# Fitting an antibody to a Georgenia DUF304 protein

An arginine projects from a short helix of the target, a DUF304 domain-containing protein from Georgenia, and meets both acidic and aromatic side chains of the starting antibody Fv. All structures here are computed, and each shift in binding reflects a model's assessment of the interface rather than a measurement.

Target sequence: MPAWADPRQITDPADRTHIFRSPIRTATFGPSELRSVIVDDGSGPRLHLEAKTIDGLDVQQAAALLEALAVQVSQLREATAQP

Starting Fv: VH: EVQLVESGGGLVQPGGSLRLSCAASGFTFSKVSMNWVRQAPGKGLEWVGEIRSKRYGSTTHYAESVKGRFTISRDDSKNSLYLQMNSLKTEDTAVYYCARGDSYDPYSLWEEKEEYPWGQGTTVTVSS VL: DIVMTQTPLSLSVTPGQPASISCKSSQSLQDSDGFNFLNWVLQKPGQSPQRLIYEASRRDSGVPDRFSGSGSGTDFTLKISRVEAEDVGVYYCMQYLKLTTFGQGTKLEIK

Computed backbone of the complex, before any changes:
Amino acid sequence: MPAWADPRQITDPADRTHIFRSPIRTATFGPSELRSVIVDDGSGPRLHLEAKTIDGLDVQQAAALLEALAVQVSQLREATAQP
Amino acid sequence: EVQLVESGGGLVQPGGSLRLSCAASGFTFSKVSMNWVRQAPGKGLEWVGEIRSKRYGSTTHYAESVKGRFTISRDDSKNSLYLQMNSLKTEDTAVYYCARGDSYDPYSLWEEKEEYPWGQGTTVTVSS
Amino acid sequence: DIVMTQTPLSLSVTPGQPASISCKSSQSLQDSDGFNFLNWVLQKPGQSPQRLIYEASRRDSGVPDRFSGSGSGTDFTLKISRVEAEDVGVYYCMQYLKLTTFGQGTKLEIK
């Protein structure tokens, strides 16, 4: 089990022996959110993410989103280094 | 609010057919498996079948008691689940519930594990 | 199919007293990481079923902490520390490791 993965994050019996999934990471920007997860389905860790923006983002919120994304990419690099 | 609403129940004669629908809202329907469960009068819960999400090929599985007679389908664009019941028998008389499955797509970001909706049920009566 | 056997099938409890329901599966519901594919479902009189416990021991949102699930593998228990009048109904265990199956149900009544 990779250190970045959480076994309770995989709930389908068909997936539990060959898919690893991190906890969901959430970053918030007022009413808006960025959520991400790292999944390895046998081809190495990959980052999946979605943003939901409510009423748009101002400049400070957009800058904060960029910083949150950079953190998530850094976590993907660490996950890739720990196969 | 997660909601499941079944419809299409009614009275039908043995050998007849009926189509049940389940309208879903408040969650990403296309990413979850769905189940039909029934309850005959005065009896316990009986799983009827499932349809998996698109990630798992939308494959279906059925209880032995309904195999070959019932067909489960889904329309993800309408957030709808269906149960086509053919060659109905008196033993198919029950309240039919739709229920969302416990399994999630590993890439899902917006679904909560703590939500497990059941519909209100729709009644099917098979009698002459 | 995995057979789910509940005991007792009927239970009559004085309010404020504990209750315990056993569920036994014909095959292990636990995988190599310790995940148990076992839920507890309650159907109150005149209502649709509702899930109480998932993953053998985790309470759904809004479920009082007097409900607890435990066990692993083939042996599972639902406990109610102090039964209240609103707890009446039929309790089912169910598994989803393979094609879903339910236990026979345990009817809980107030004495």

The prefixes H: and L: mark the antibody's heavy and light chains, and unprefixed residues belong to the target. Numbering is sequential along each chain.

That arginine, Arg16, faces CDR-L1. Nearby, CDR-H2 meets the acidic Asp12 and Asp15, while CDR-H3 stretches from the loop around Thr11 to the target's strands. Each step changes the best design so far, called the reference, and is compared with it.

## Step 1: H:S103T/L:R58D

Problem: What follows from adding a methyl group in CDR-H3 and reversing a charge in CDR-L2?

Solution: The variant ranks about level with the reference and is not kept. L:Asp58 replaces a like-charge encounter with Arg8 by a salt bridge, while H:Thr103 rests against Thr11 without serine's hydrogen bond to its backbone. Gain and loss may cancel, or both may matter little.

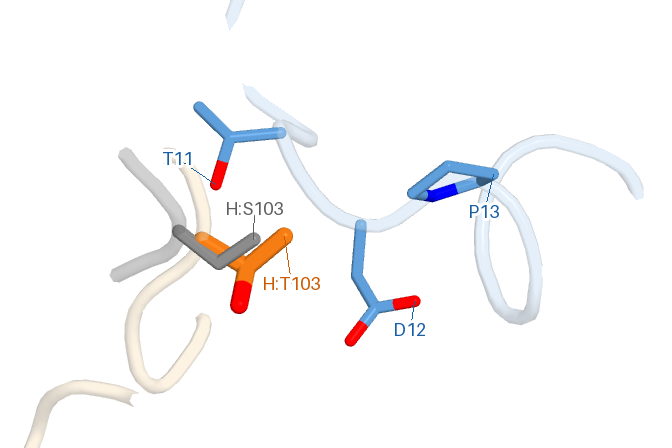
H:S103T beside Thr11, Asp12 and Pro13, with the old side chain gray, the new one orange and target residues blue. These views use one predicted model apiece and draw its polar contacts as dashes; only those that persist from model to model count as bonds in the text.

## Step 2: L:D31L/L:Y96F

Problem: How does the design fare with less polar side chains in CDR-L1 and CDR-L3?

Solution: It ranks lower, so the reference stays. L:Leu31 still touches Arg16 but cannot form aspartate's salt bridge. Position 96 only grazes Thr11 and Pro13 with either ring, making the lost charge pair the likelier cause.

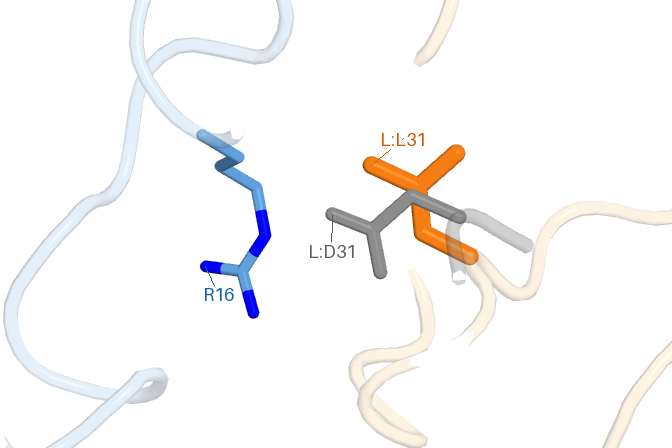
L:D31L next to Arg16.

## Step 3: H:P106Y

Problem: What happens when a CDR-H3 proline becomes tyrosine?

Solution: The change is predicted to stabilize the complex and enters the reference. H:Tyr106 keeps proline's contact with Ile19 and its backbone hydrogen bond to Arg21. It also lies against Ile10, Asp15 and Arg21 and hydrogen-bonds to Asp15. A broad ring with a polar tip seems to suit this mixed surface, outweighing the loss of some neighboring hydrogen bonds to Thr11 and of H:Glu112's salt bridge with Arg35.

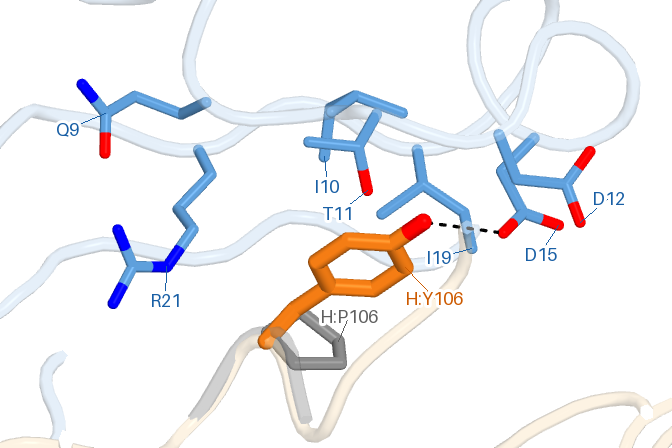
H:P106Y among Ile10, Asp15, Ile19 and Arg21.

## Step 4: H:Y107R/L:Y96V

Problem: What if tyrosines in CDR-H3 and CDR-L3 give way to arginine and valine?

Solution: The pair ranks far lower and is dropped. H:Tyr107 covers Val39 and His48 and hydrogen-bonds to Asp41, whereas arginine retains only His48. L:Val96 scarcely reaches Pro13, and H:Tyr104 loses its hydrogen bonds. Removing the ring from the strands is plausibly costly, though either change could contribute.

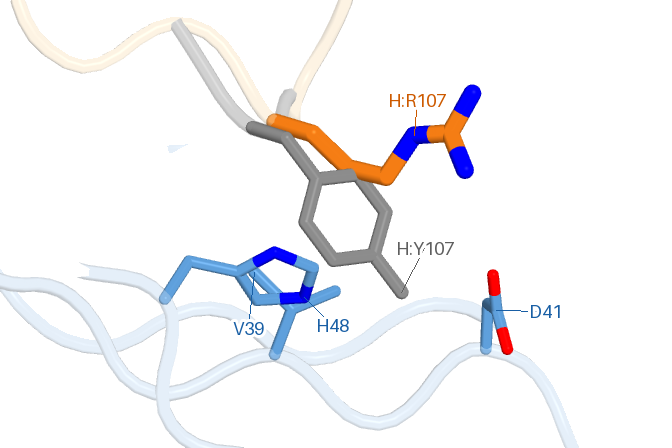
H:Y107R with Val39, Asp41 and His48.

## Step 5: H:D102Y/H:Y104T

Problem: Does it matter where this stretch of CDR-H3 carries its tyrosine?

Solution: These changes are predicted to destabilize the complex, and the reference stands. H:Tyr102 gains contact with Asp12 and Pro13 but gives up a backbone hydrogen bond to Thr11. H:Thr104, probably too short, lacks tyrosine's hydrogen bonds to Arg21 and the Gln9 backbone. The new packing apparently cannot repay these losses.

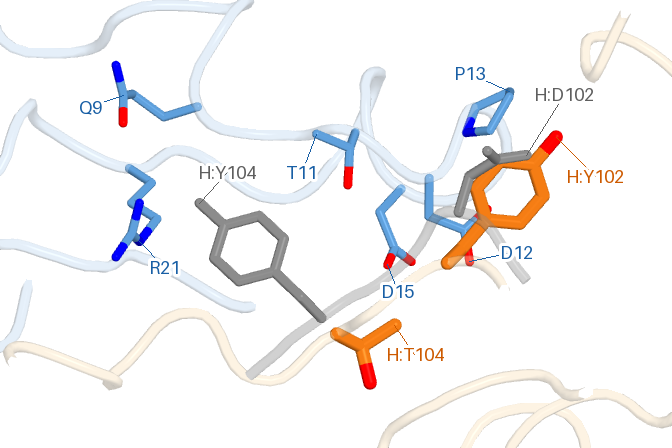
H:D102Y/H:Y104T near Gln9, Thr11, Asp12, Pro13 and Arg21.

## Step 6: H:D102N/L:F35I

Problem: What comes of neutralizing a CDR-H3 aspartate while trading a CDR-L1 ring for isoleucine?

Solution: The variant ranks higher, and both changes carry forward. H:Asn102 keeps the backbone hydrogen bond to Thr11 and settles against Asp12, which H:Ser103 releases. L:Ile35 touches Pro7, Arg8 and Arg16, just as phenylalanine does. Removing a negative charge beside Asp12 may help, but neither change is tested alone.

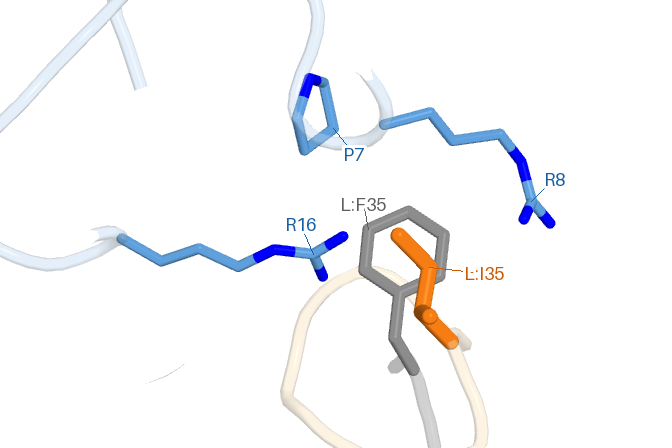
L:F35I against Pro7, Arg8 and Arg16.

## Step 7: H:Y56H/H:L109Y

Problem: How do a smaller ring in CDR-H2 and a new ring in CDR-H3 affect the complex?

Solution: Strong destabilization is predicted, so neither is kept. H:Leu109 nestles against Ile24 and the strand residues Arg35 to Val37 and His48 to Glu50. Tyrosine keeps only Ile24, Arg35 and Glu50 and loses the backbone hydrogen bond to Arg35, suggesting a poor fit. H:His56 hydrogen-bonds to Asp15 but leaves His18 and Ile19, which may add to the cost.

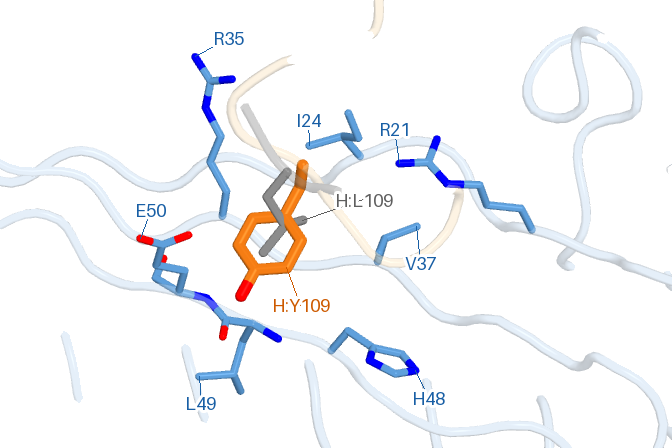
H:L109Y among Ile24, Arg35, Val37, His48 and Glu50.

## Step 8: H:Y56R/H:Y106P

Problem: What if CDR-H2 gains an arginine while proline returns to CDR-H3?

Solution: This design ranks far below the reference and is set aside. H:Arg56 exchanges tyrosine's packing for a salt bridge with Asp15. H:Pro106 loses Ile10, Asp12 and Asp15, and H:Tyr104 lets go of Arg21. Given step 3, the proline probably explains at least part of the fall.

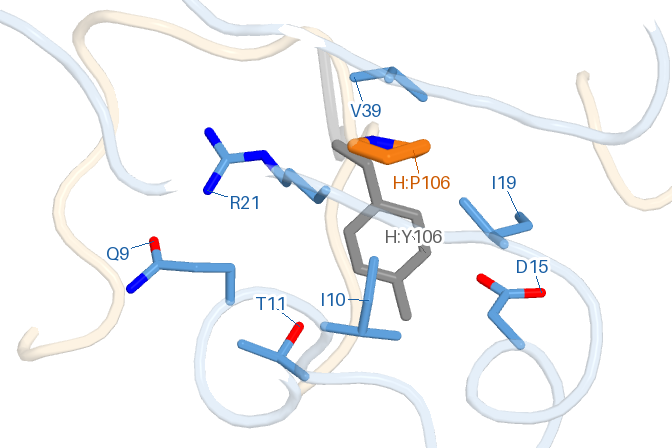
H:Y106P with Ile10, Asp15, Ile19 and Arg21.

## Step 9: H:Y107F/H:L109H

Problem: Within CDR-H3, what is the effect of removing a hydroxyl and replacing leucine with histidine?

Solution: The variant ranks far lower, leaving the reference in place. Its position on the target is too uncertain for contacts to explain the result. Chemically, phenylalanine cannot make tyrosine's hydrogen bond to Asp41, and polar histidine may fit badly near Val37.

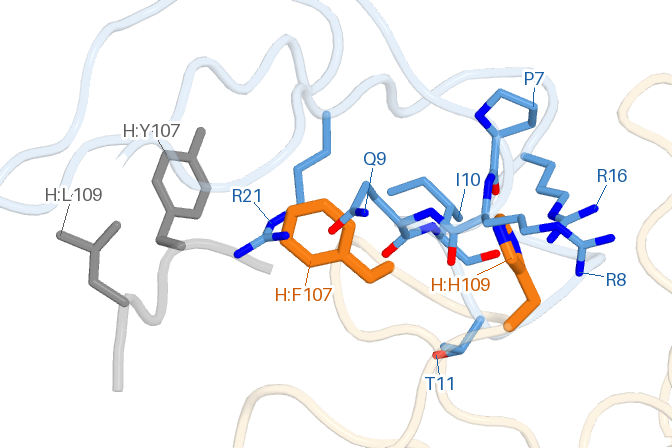
H:Y107F/H:L109H overlaid on the reference's pose, with Arg8, Thr11, Arg16 and Arg21.

## Step 10: H:L109Y/L:F37R

Problem: How does tyrosine at H:109 fare alongside an arginine in CDR-L1?

Solution: Together they are predicted to destabilize the complex greatly and are discarded. No reliable arrangement emerges, so any explanation is tentative. The tyrosine may fit poorly, as in step 7. L:Phe37 lies against Pro13 and Arg16 in the reference, so an arginine there could be repelled.

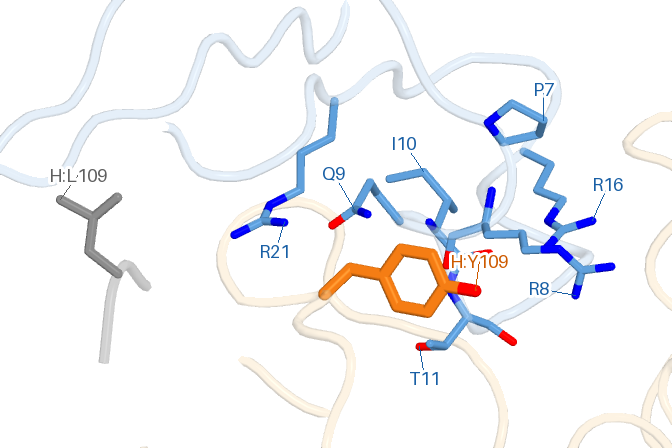
H:L109Y, with the variant superimposed on the reference's pose and Arg8, Thr11, Arg16 and Arg21 drawn.

## Step 11: H:N102R

Problem: What does a long, positive side chain do in place of this CDR-H3 asparagine?

Solution: It ranks far lower, and asparagine stays. Although its charge complements Asp12, H:Arg102 hardly meets that residue and loses the backbone hydrogen bond to Thr11. H:Arg52 also loses its salt bridge with Asp15, and H:Tyr104 its hydrogen bond to Gln9. Compact size appears to count for more here than opposite charge.

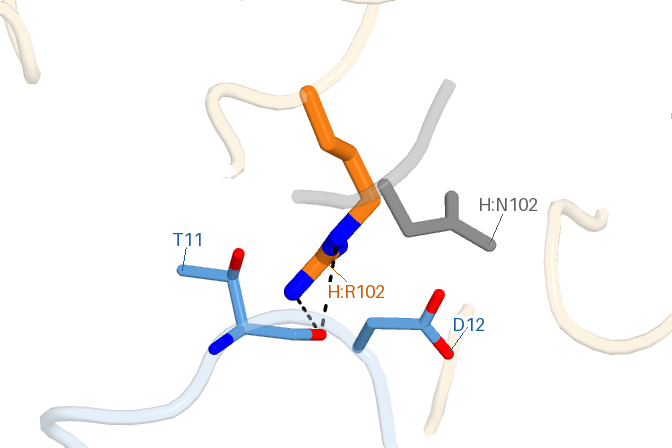
H:N102R beside Thr11 and Asp12.

## Step 12: H:Y56W

Problem: Does a larger aromatic side chain in CDR-H2 alter the ranking?

Solution: The ranking is essentially unchanged, as is the reference. Tryptophan keeps tyrosine's contacts with His18 and Ile19 but not with Asp15. The extra ring surface finds no new partner, which may be why it adds nothing.

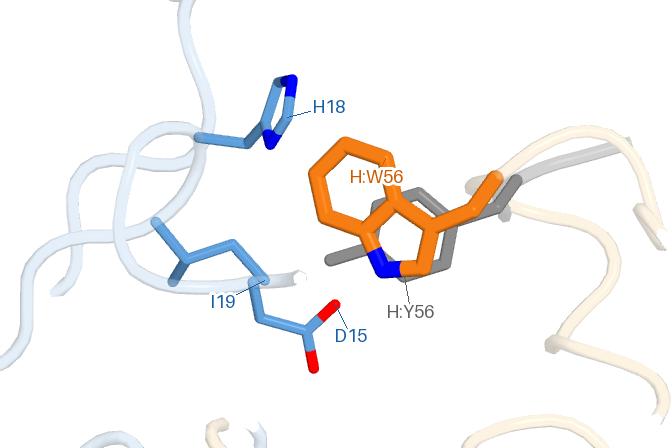
H:Y56W near Asp15, His18 and Ile19.

## Step 13: H:R55K/H:W110H

Problem: What results from swapping positive residues in CDR-H2 and shrinking a CDR-H3 ring?

Solution: Predicted stability is about the same, and the reference holds. H:Lys55 preserves arginine's salt bridge with Asp41. H:Trp110 spreads over Glu33, Arg35, Glu50 and Lys52 and hydrogen-bonds to Glu50, while histidine merely brushes Ile24 and Arg35. Tryptophan's contacts with these flexible, charged side chains may be worth less than their extent suggests.

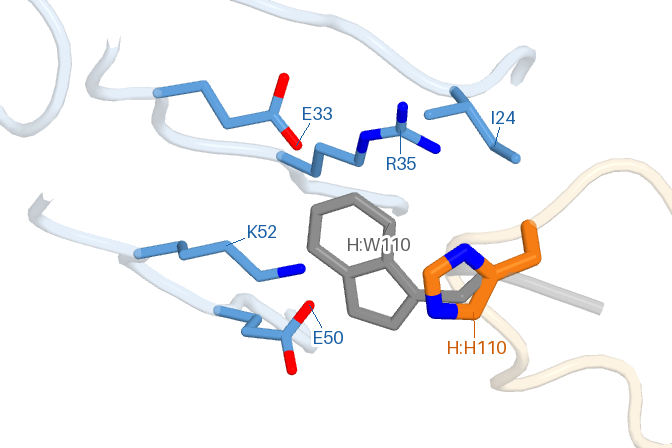
H:W110H with Ile24, Glu33, Arg35, Glu50 and Lys52.

## Step 14: H:Y56R/H:W110G

Problem: What if arginine at H:56 is paired with removal of the H:110 side chain?

Solution: The variant ranks on a par with the reference and is not adopted. H:Arg56 forms a salt bridge with Asp15, hydrogen-bonds to the Ala14 backbone and touches His18, while glycine gives up nearly all of tryptophan's contacts. Either arginine compensates or the tryptophan is dispensable. The result also points toward proline as the main liability in step 8.

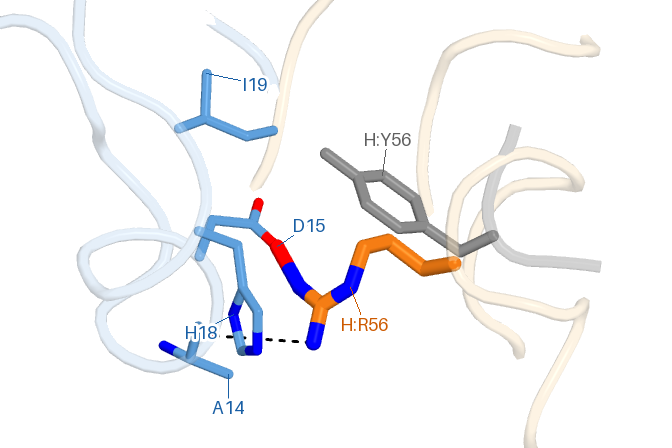
H:Y56R beside Ala14, Asp15, His18 and Ile19.

## Step 15: H:L109D/L:F37I

Problem: How does the complex respond to aspartate in CDR-H3 and isoleucine in CDR-L1?

Solution: It is predicted to be much less stable, so both changes are dropped. The antibody cannot be placed with confidence, leaving its contacts unknown. Burying a charge in leucine's place near Glu50 would probably be costly, and losing the ring against Pro13 and Arg16 may contribute.

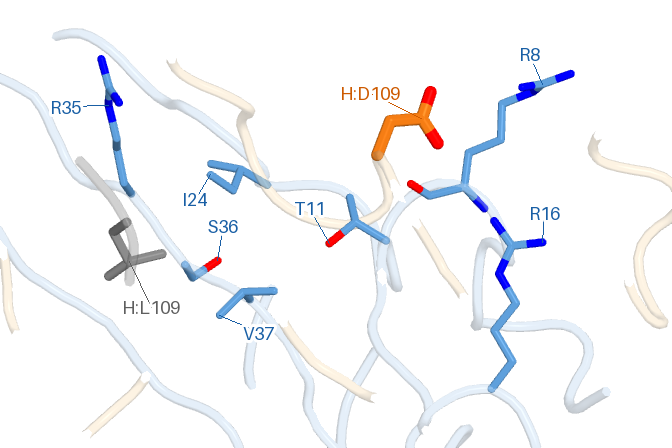
H:L109D, with the variant mapped onto the reference's pose and Ile24, Arg35, Ser36 and Val37 drawn.

## Step 16: H:S108W/H:W110Y

Problem: What happens with tryptophan just before H:Leu109 and tyrosine just after it?

Solution: The pair ranks higher and joins the reference. H:Trp108 keeps serine's backbone hydrogen bond to Arg21. H:Tyr110 covers less of the target than tryptophan but still touches Arg35 and hydrogen-bonds to Glu50. Elsewhere, H:Ser103 gains contact with Asp12 and a hydrogen bond to Asp15, while H:Arg55 loses its salt bridge. The loop may settle differently, but the contacts neither clearly explain the gain nor assign it to one change.

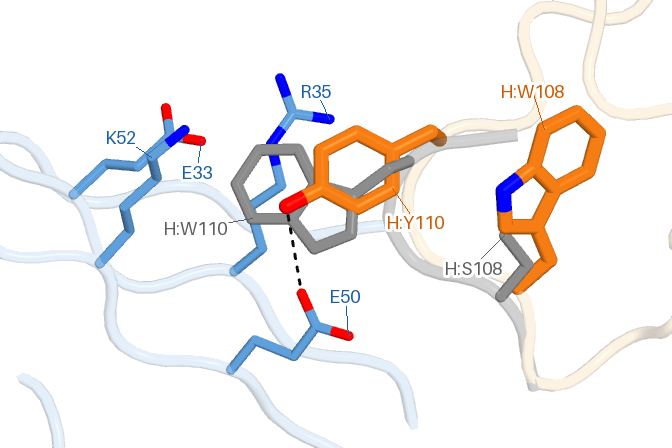
H:S108W/H:W110Y with Glu33, Arg35, Glu50 and Lys52.

## Step 17: L:R58K

Problem: What does lysine do in place of this CDR-L2 arginine?

Solution: The ranking holds steady, and arginine is retained. Both residues put a positive charge near Arg8, and L:Ile35 loses its contact with Arg8 at no evident cost. Together with step 1, this suggests a tolerant position.

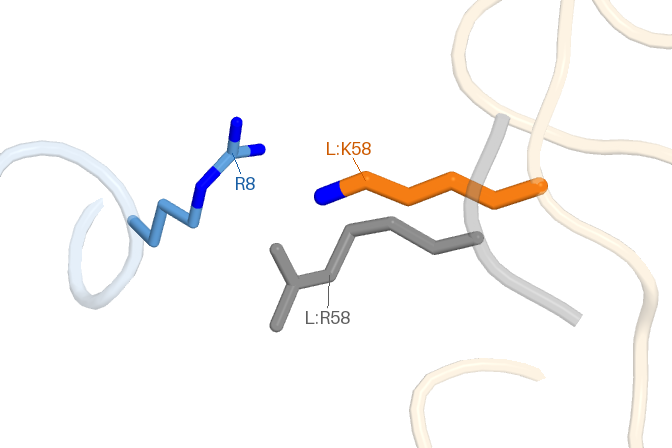
L:R58K next to Arg8.

## The final design

The best design overall comes from step 16 and carries H:D102N/H:P106Y/H:S108W/H:W110Y/L:F35I. It ranks far higher than the start, and its interface is predicted with confidence.

Final Fv: VH: EVQLVESGGGLVQPGGSLRLSCAASGFTFSKVSMNWVRQAPGKGLEWVGEIRSKRYGSTTHYAESVKGRFTISRDDSKNSLYLQMNSLKTEDTAVYYCARGNSYDYYWLYEEKEEYPWGQGTTVTVSS VL: DIVMTQTPLSLSVTPGQPASISCKSSQSLQDSDGINFLNWVLQKPGQSPQRLIYEASRRDSGVPDRFSGSGSGTDFTLKISRVEAEDVGVYYCMQYLKLTTFGQGTKLEIK

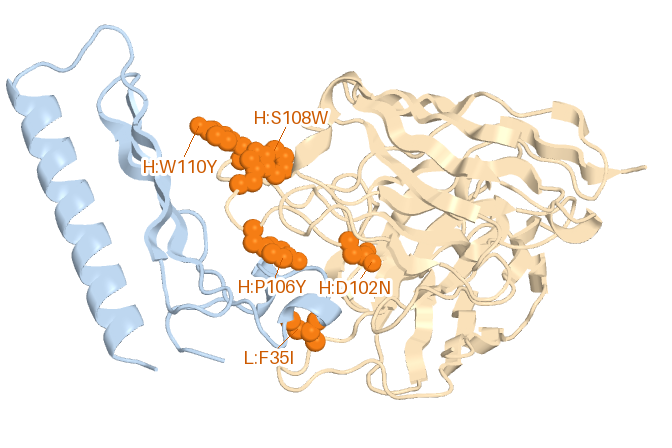
The whole final complex, with the target pale blue, the antibody pale orange and side chains that differ from the start as orange spheres.

## What this target wants from a binder

The predictions favor an interface carried by CDR-H3. Single changes give the clearest evidence: tyrosine over proline at H:106, where it spans Ile10, Ile19 and Arg21 and hydrogen-bonds to Asp15, and compact asparagine over arginine at H:102, beside Thr11 and Asp12.

Paired changes suggest keeping leucine at H:109 against the strands, and tyrosines at H:104 and H:107, which combine packing with hydrogen bonds to Arg21 and Asp41 respectively. Around Arg16, they support aspartate at L:31 and, less certainly, phenylalanine at L:37. H:Trp108 and H:Tyr110 are favored together, as are H:Asn102 and L:Ile35. There appears to be room for variation at H:55, H:56, H:110 and L:58.

The predictions argue against bulk at H:102, removing the tyrosines at H:104, H:106 and H:107, and giving up L:Asp31's salt bridge to Arg16. Most consistently, they disfavor designs with an aromatic or charged residue in place of H:Leu109.